Interviewer: The target is a component of a fructose-specific PTS enzyme II from Bacillales, possibly a single domain of it. Its sequence is: MKLAELLHKDVIKLDLSATSKEDAIKELIDLLDENGAIESKEGFEKDVYEREAQGMTGIGGGVAIPHGKSDAVRHTAIAIGRTKQPIGWETLDGKPVQAIILFAVRKEDEGNLHLKLLAKVAGALARDEVCAALLESNSKDDIIQAFDEQEGES

The starting minibinder is: RRRRRRFRLVGATFWPDDNVYFAPVEDDDGRLRYFLFEANEDGELEAVDDDYDDDSEEAKDLLEEAR

Co-folded model of the target and the binder:
Amino acid sequence: MKLAELLHKDVIKLDLSATSKEDAIKELIDLLDENGAIESKEGFEKDVYEREAQGMTGIGGGVAIPHGKSDAVRHTAIAIGRTKQPIGWETLDGKPVQAIILFAVRKEDEGNLHLKLLAKVAGALARDEVCAALLESNSKDDIIQAFDEQEGES
Amino acid sequence: RRRRRRFRLVGATFWPDDNVYFAPVEDDDGRLRYFLFEANEDGELEAVDDDYDDDSEEAKDLLEEAR
Repeated sequence: MKLAELLHKDVIKLDLSATSKEDAIKELIDLLDENGAIESKEGFEKDVYEREAQGMTGIGGGVAIPHGKSDAVRHTAIAIGRTKQPIGWETLDGKPVQAIILFAVRKEDEGNLHLKLLAKVAGALARDEVCAALLESNSKDDIIQAFDEQEGES
Repeated sequence: RRRRRRFRLVGATFWPDDNVYFAPVEDDDGRLRYFLFEANEDGELEAVDDDYDDDSEEAKDLLEEAR
């Protein structure tokens, strides 16, 4: 599965209304549900918070990568959001978050699929242009292209 | 003269259900890189994705020391 196959304009929202972590996660779950990826919003949200309780998902640089592996997911999907102002989040660098990448992973999918997706996102985030697009660009296409250049298609 | 790569561990988070460590490191140029490692049954760390180069061994060593 390539990351570019999961990223399209309908799963990107650069004007999240949320002013809290909880509201940001709810807004992104709503986005995934509108795109057909979610069987139960409440079930998936619960599984996201069970993961949040295990360790931090704020990886530094204003970016968080919350995720859930769940029976409430119809197909594996990613949503990207940016809040209008930095919000509180448990982060490895102690700073707030403004860009959020939410992974919804279907439990019956390949046993390490979420780790493969996380690794691909981590590789992309090592590039300055990807981080700049997530935090500053007003173009969903720029964000998609930044991640697509990491993967390439032959 | 060869360029010497150094990494500084910024932090690490462990996700027990996945048995994985996610570790940001900072290189000499101030850039963040992100590494994922699984712990095997002996507690040794292995890189999740083979696309990472030799730098993953140094990041693994840093993370092992931090554990």

What is the site like?

Designer: It combines a hydrophobic patch, including the target's I59, I65, L115, A122 and L125, with a polar edge at R51, Q54, H67 and H114. The binder covers it with three strands and a loop. All structures here are predictions, and the binding outcomes are computed from them rather than measured. Each candidate is compared with the template, the best design so far.

Interviewer: The binder's D51 sits in a loop, without steady target contact. Does D51E damage the interface?

Designer: No, it likely benefits binding, so it enters the template. Glutamate makes no steady contact either. The binder's W15 trades the target's L118 for Q54, but that doesn't clearly explain the gain.

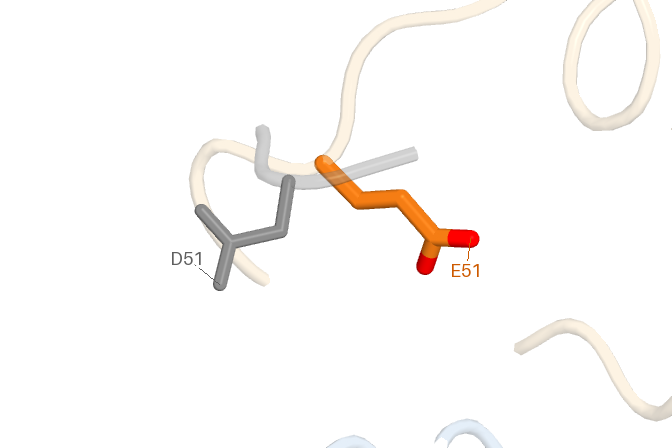
D51E has no target residue near enough to draw; close-ups show the old side chain in gray, the new in orange and target residues in blue. Only one of the repeated predictions is pictured each time, with dashes for its possible hydrogen bonds; a bond that most other predictions lack is treated as absent in the text.

Interviewer: P24, in the binder's second strand, rests against the target's L92. What's the binding outcome of P24A?

Designer: A large predicted improvement, and it is kept. Alanine only grazes the target's I59 and L92, while the binder's W15 shifts its contacts. Proline lacks a backbone NH and fits strands poorly, so removing it plausibly lets the sheet settle.

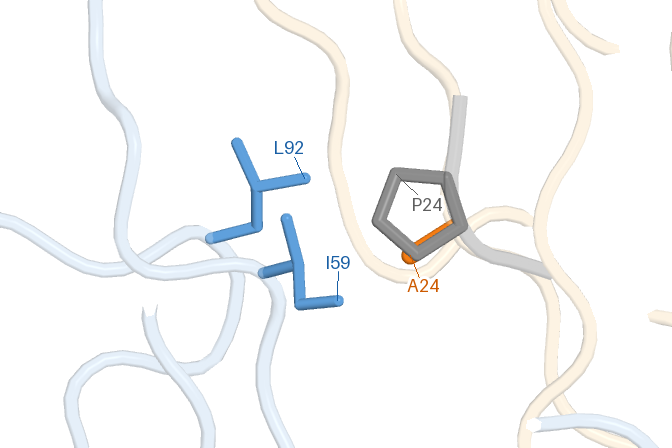
P24A with the target's I59 and L92.

Interviewer: The binder's L32, in the third strand, lies against the target's G60. In what direction, if any, would L32P move binding?

Designer: Downward, by prediction. Proline just brushes the target's A126. The binder's R33 loses its contact with that residue, and its Y34 loses a hydrogen bond to the target's G60 backbone. Proline probably distorts this strand, displacing its neighbours.

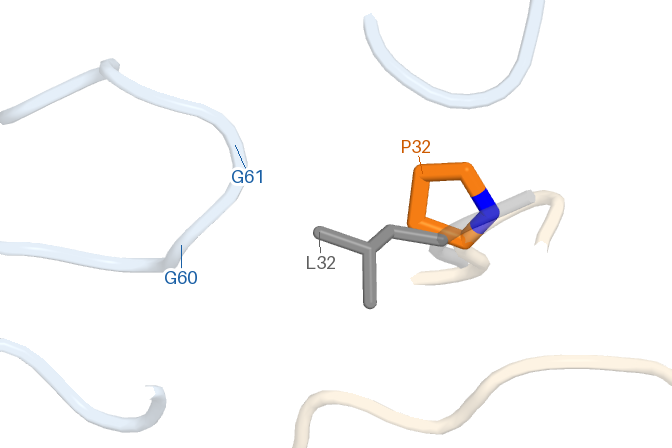
L32P with the target's G60 and G61.

Interviewer: The binder's N19, in the second strand, has no steady target contact, and its loop residue V48 grazes the target's L115. After N19R+V48I, how well does it bind?

Designer: Probably better than before, so both are carried forward. Arginine finds no steady partner, and isoleucine still only skims L115. The binder's W15 regains the target's R51 and Q54 but loses a hydrogen bond to the M56 backbone. The cause is unclear, and neither substitution can be credited alone.

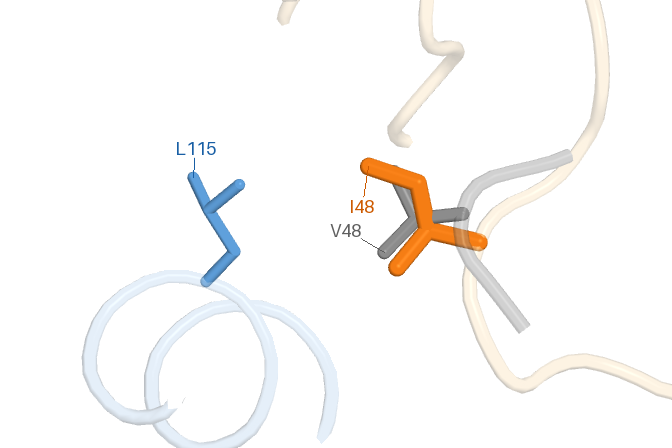
V48I with the target's L115.

Interviewer: F22, in the binder's second strand, nestles against the target's I59, I65 and A122. Is F22M harmful to the interface?

Designer: Yes, binding likely suffers, and phenylalanine stays. Methionine keeps I59 and I65 but loses A122. A flexible chain probably fills this hydrophobic space less well than a flat ring.

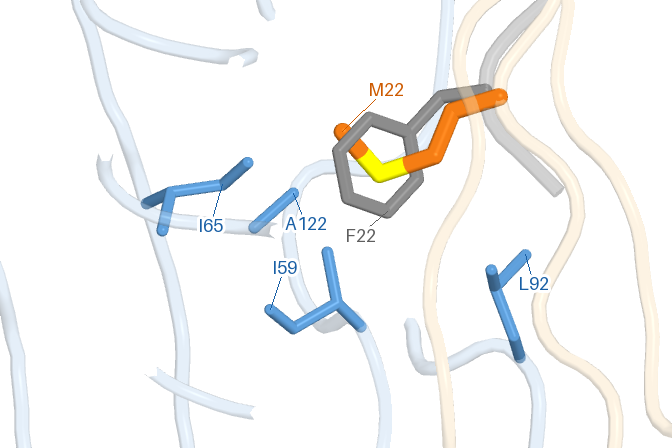
F22M with the target's I59, I65, L92 and A122.

Interviewer: The binder's Y34, in the third strand, covers the target's I59, A122 and L125. What comes of Y34A?

Designer: A predicted reduction in binding. Alanine hardly reaches I59 and A122 and loses L125. The binder's F22 also leaves the target's A122 and picks up T57 and L92. The tyrosine ring seems both to bury hydrophobic surface and to hold its neighbour in place.

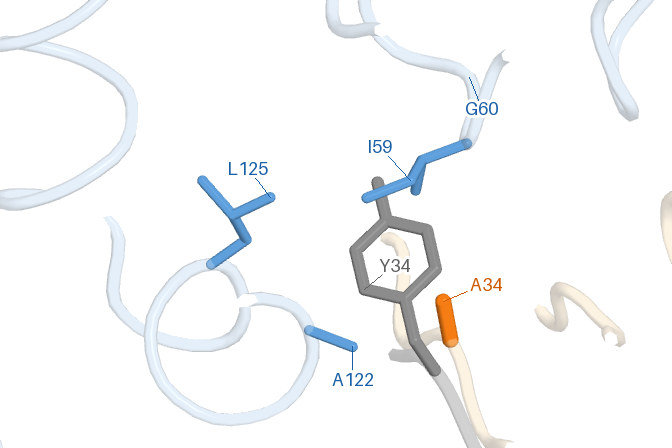
Y34A with the target's I59, G60, A122 and L125.

Interviewer: The binder's loop residue D18 forms a salt bridge with the target's R51, hydrogen-bonds to H114 and leans on H114 and L115. Which way, if any, would D18E move binding?

Designer: Sharply downward, in the prediction. Glutamate keeps the salt bridge and the packing, but its hydrogen bond goes to the target's H67 instead of H114. The binder's W15 and D17 both lose packing against the target's Q54. The charge is unchanged, so the extra carbon probably upsets the loop's fit.

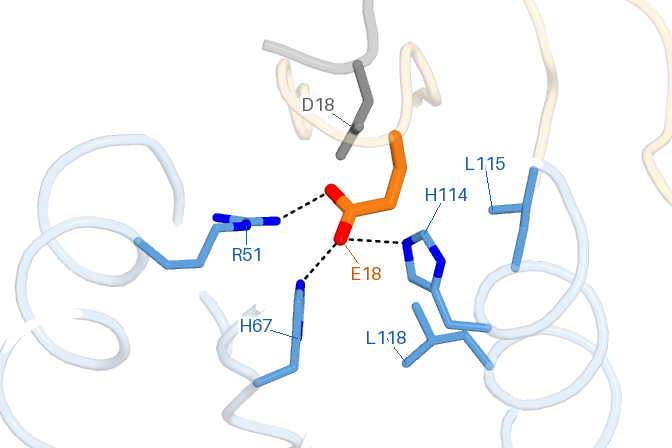
D18E with the target's R51, H67, H114, L115 and L118.

Interviewer: F37, in the binder's third strand, has no steady target contact. How well does it bind after F37Y?

Designer: Probably about as well as before, so the template is unchanged. Tyrosine doesn't engage the target either, and its hydroxyl seems to have little to offer here.

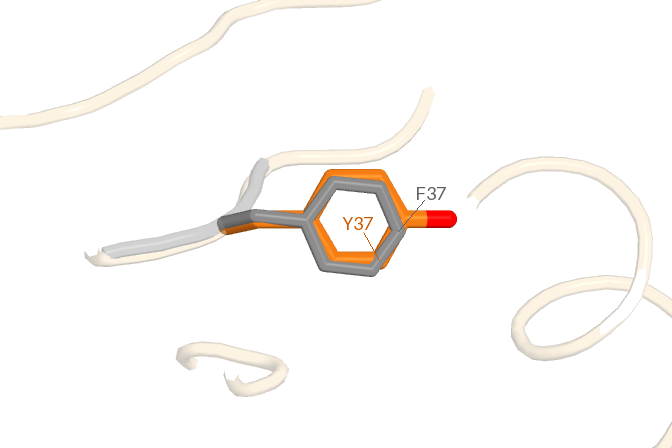
F37Y, with no target residue near enough to draw.

Interviewer: The binder's A12, in the first strand, skims the target's M56 and L92, while its Y34 covers I59, A122 and L125. Does A12Y+Y34A damage the interface?

Designer: Yes, binding likely suffers. Y12 barely reaches the same two residues, and A34 again gives up most of the ring's contacts. Since Y34A also falls short alone, it probably accounts for the loss, which the new tyrosine doesn't make up.

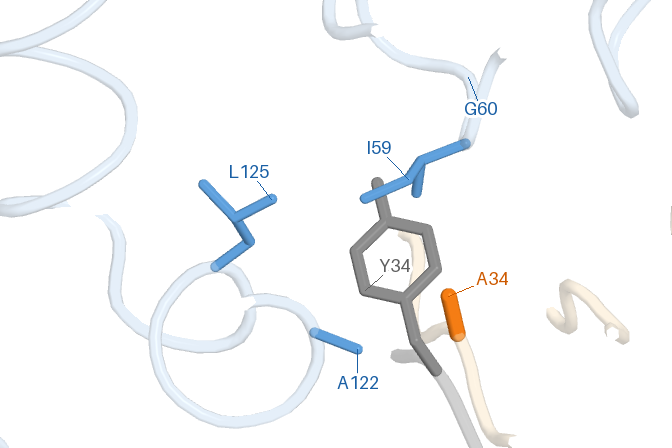
Y34A with the target's I59, G60, A122 and L125.

Interviewer: Back to the binder's D18, paired with the target's R51 and H114. What's the binding outcome of D18M?

Designer: A predicted reduction. Methionine lies against the target's L115 and L118 but forms neither polar bond. The binder's D17 takes over the R51 salt bridge, while losing its backbone hydrogen bond to the target's Q54. Both longer replacements lose the H114 bond, suggesting that aspartate's short reach matters. The contacts don't explain why glutamate fares worse than methionine.

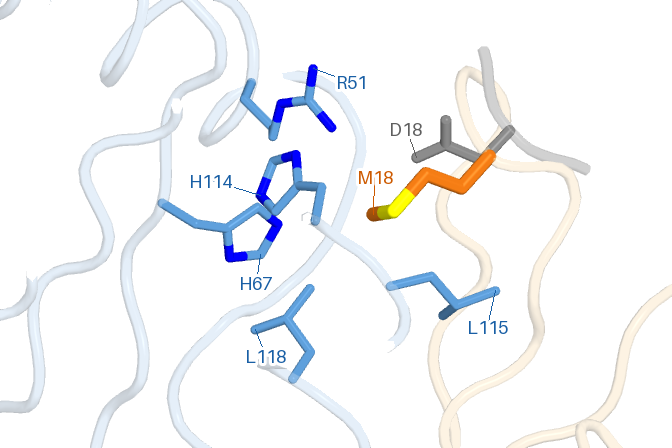
D18M with the target's R51, H67, H114, L115 and L118.

Interviewer: S56, in the binder's helix, has no steady target contact. In what direction would S56A move binding, if at all?

Designer: No direction; predicted binding stays put, and serine remains. Alanine generally suits helices, but it makes no steady target contact here either.

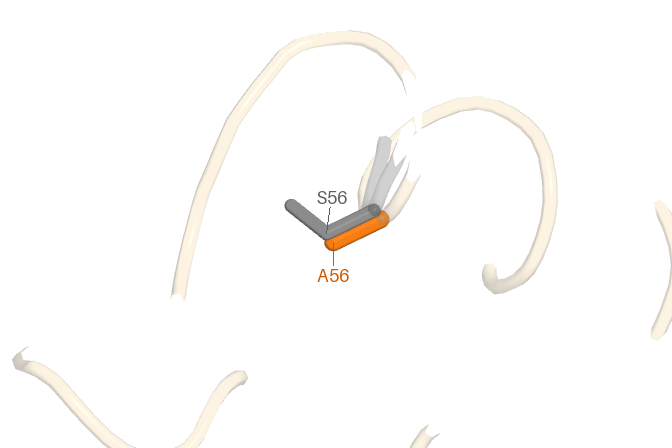
S56A, with no target residue near enough to draw.

Interviewer: A23, in the binder's second strand, also lacks steady target contact. After A23V, how well does it bind?

Designer: Probably about as well as before, and it isn't adopted. Valine gains no contact. Side chains alternate faces along a strand, so this one probably points away from the target.

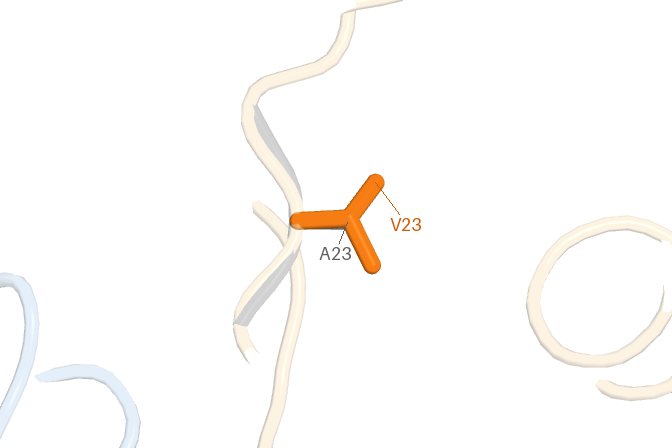
A23V, with no target residue near enough to draw.

Interviewer: Next to it, the binder's A24 grazes the target's I59 and L92. Does A24N hurt the interface?

Designer: No, binding likely holds, though alanine stays. Asparagine hydrogen-bonds to the I59 backbone and rests on L92, while the binder's L32 loses the target's G60. These may offset each other. With two different side chains doing equally well, the earlier gain here looks like the result of removing proline.

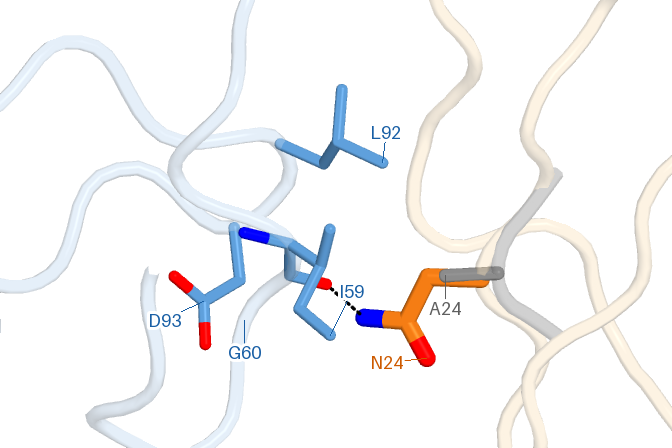
A24N with the target's I59, G60, L92 and D93.

Interviewer: The binder's F22 touches the target's I59, I65 and A122, and its A23 has no steady partner. What's the outcome of F22M+A23V?

Designer: A reduction in predicted binding. Methionine retains only I59, and valine stays out of the interface. Separately, F22M loses ground and A23V is neutral, so the missing ring is the likely cause.

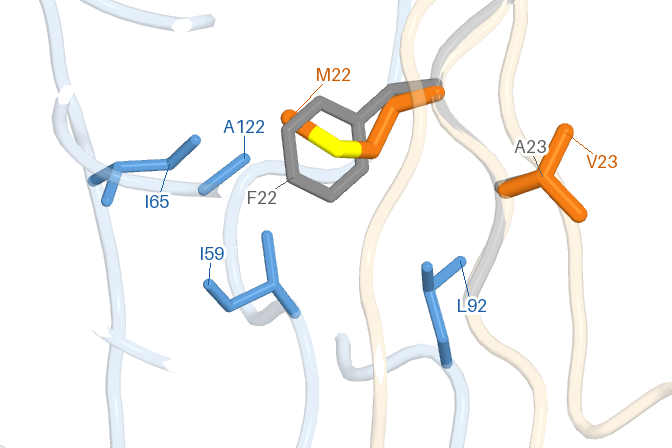
F22M+A23V with the target's I59, I65, L92 and A122.

Interviewer: The binder's A12 lightly touches the target's M56 and L92. Where would A12F move binding?

Designer: Essentially nowhere, by prediction, so it isn't kept. The ring only skims those same residues, although the binder's F22 picks up the target's L92. There seems to be no pocket here to reward bulk.

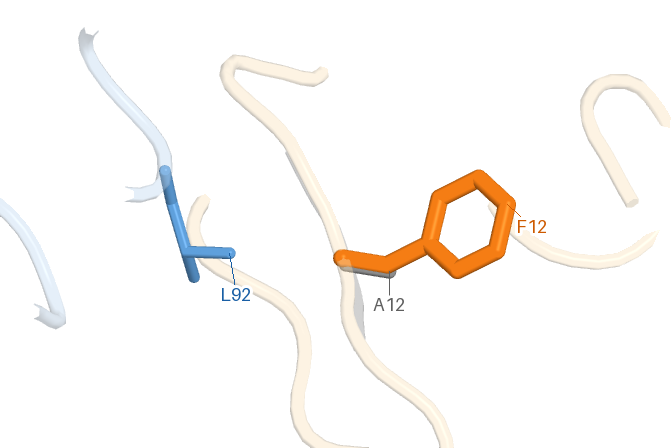
A12F with the target's L92.

Interviewer: Take the binder's F22 again, set against the target's I59, I65 and A122. After F22Y, how well does it bind?

Designer: Probably less well than before. Tyrosine keeps all three contacts, so they don't explain the drop. Its hydroxyl may be costly to bury among hydrophobic side chains. Together with the methionine results, that suggests a need for a fully nonpolar ring.

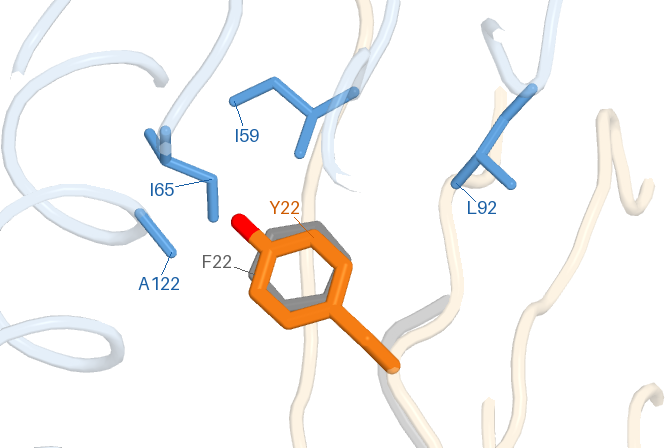
F22Y with the target's I59, I65, L92 and A122.

Interviewer: Which design is best overall?

Designer: The one carrying N19R+P24A+V48I+D51E. It is predicted to bind far better than the starting design, with a confidently modelled interface. Its sequence is: RRRRRRFRLVGATFWPDDRVYFAAVEDDDGRLRYFLFEANEDGELEAIDDEYDDDSEEAKDLLEEAR

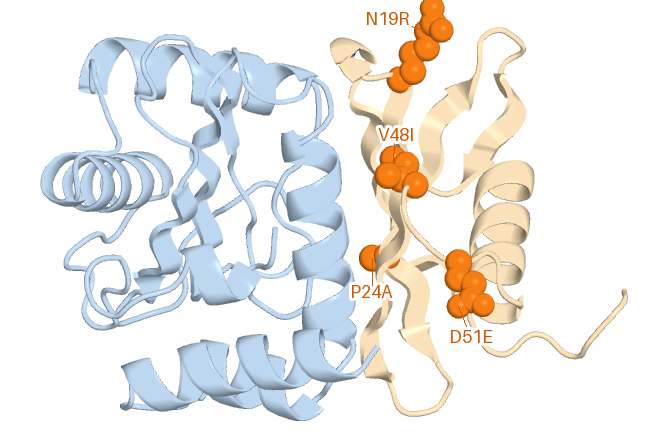
The final complex, with the target pale blue, the binder pale orange and side chains that differ from the start as orange spheres.

Interviewer: What does this target want from a binder?

Designer: The predictions favor aromatic rings over the hydrophobic patch: the binder's F22 against the target's I59, I65 and A122, and its Y34 across I59, A122 and L125. At the polar edge, they favor a short acidic side chain, the binder's D18, pairing with the target's R51 and H114.

Other contacts appear in the final model but are untested by substitution. The binder's W15 lies among the target's R51, Q54, G55, H67 and L118. Its T13 and D17 hydrogen-bond to the target's M56 backbone and Q54 respectively, and its R31 forms a salt bridge with the target's D128.

On the binder, the predictions argue against proline at strand positions 24 and 32, a longer side chain at 18, methionine or tyrosine at 22, and trimming 34 to alanine. Position 24 accepts alanine or asparagine, and extra bulk at 12 brings no predicted gain.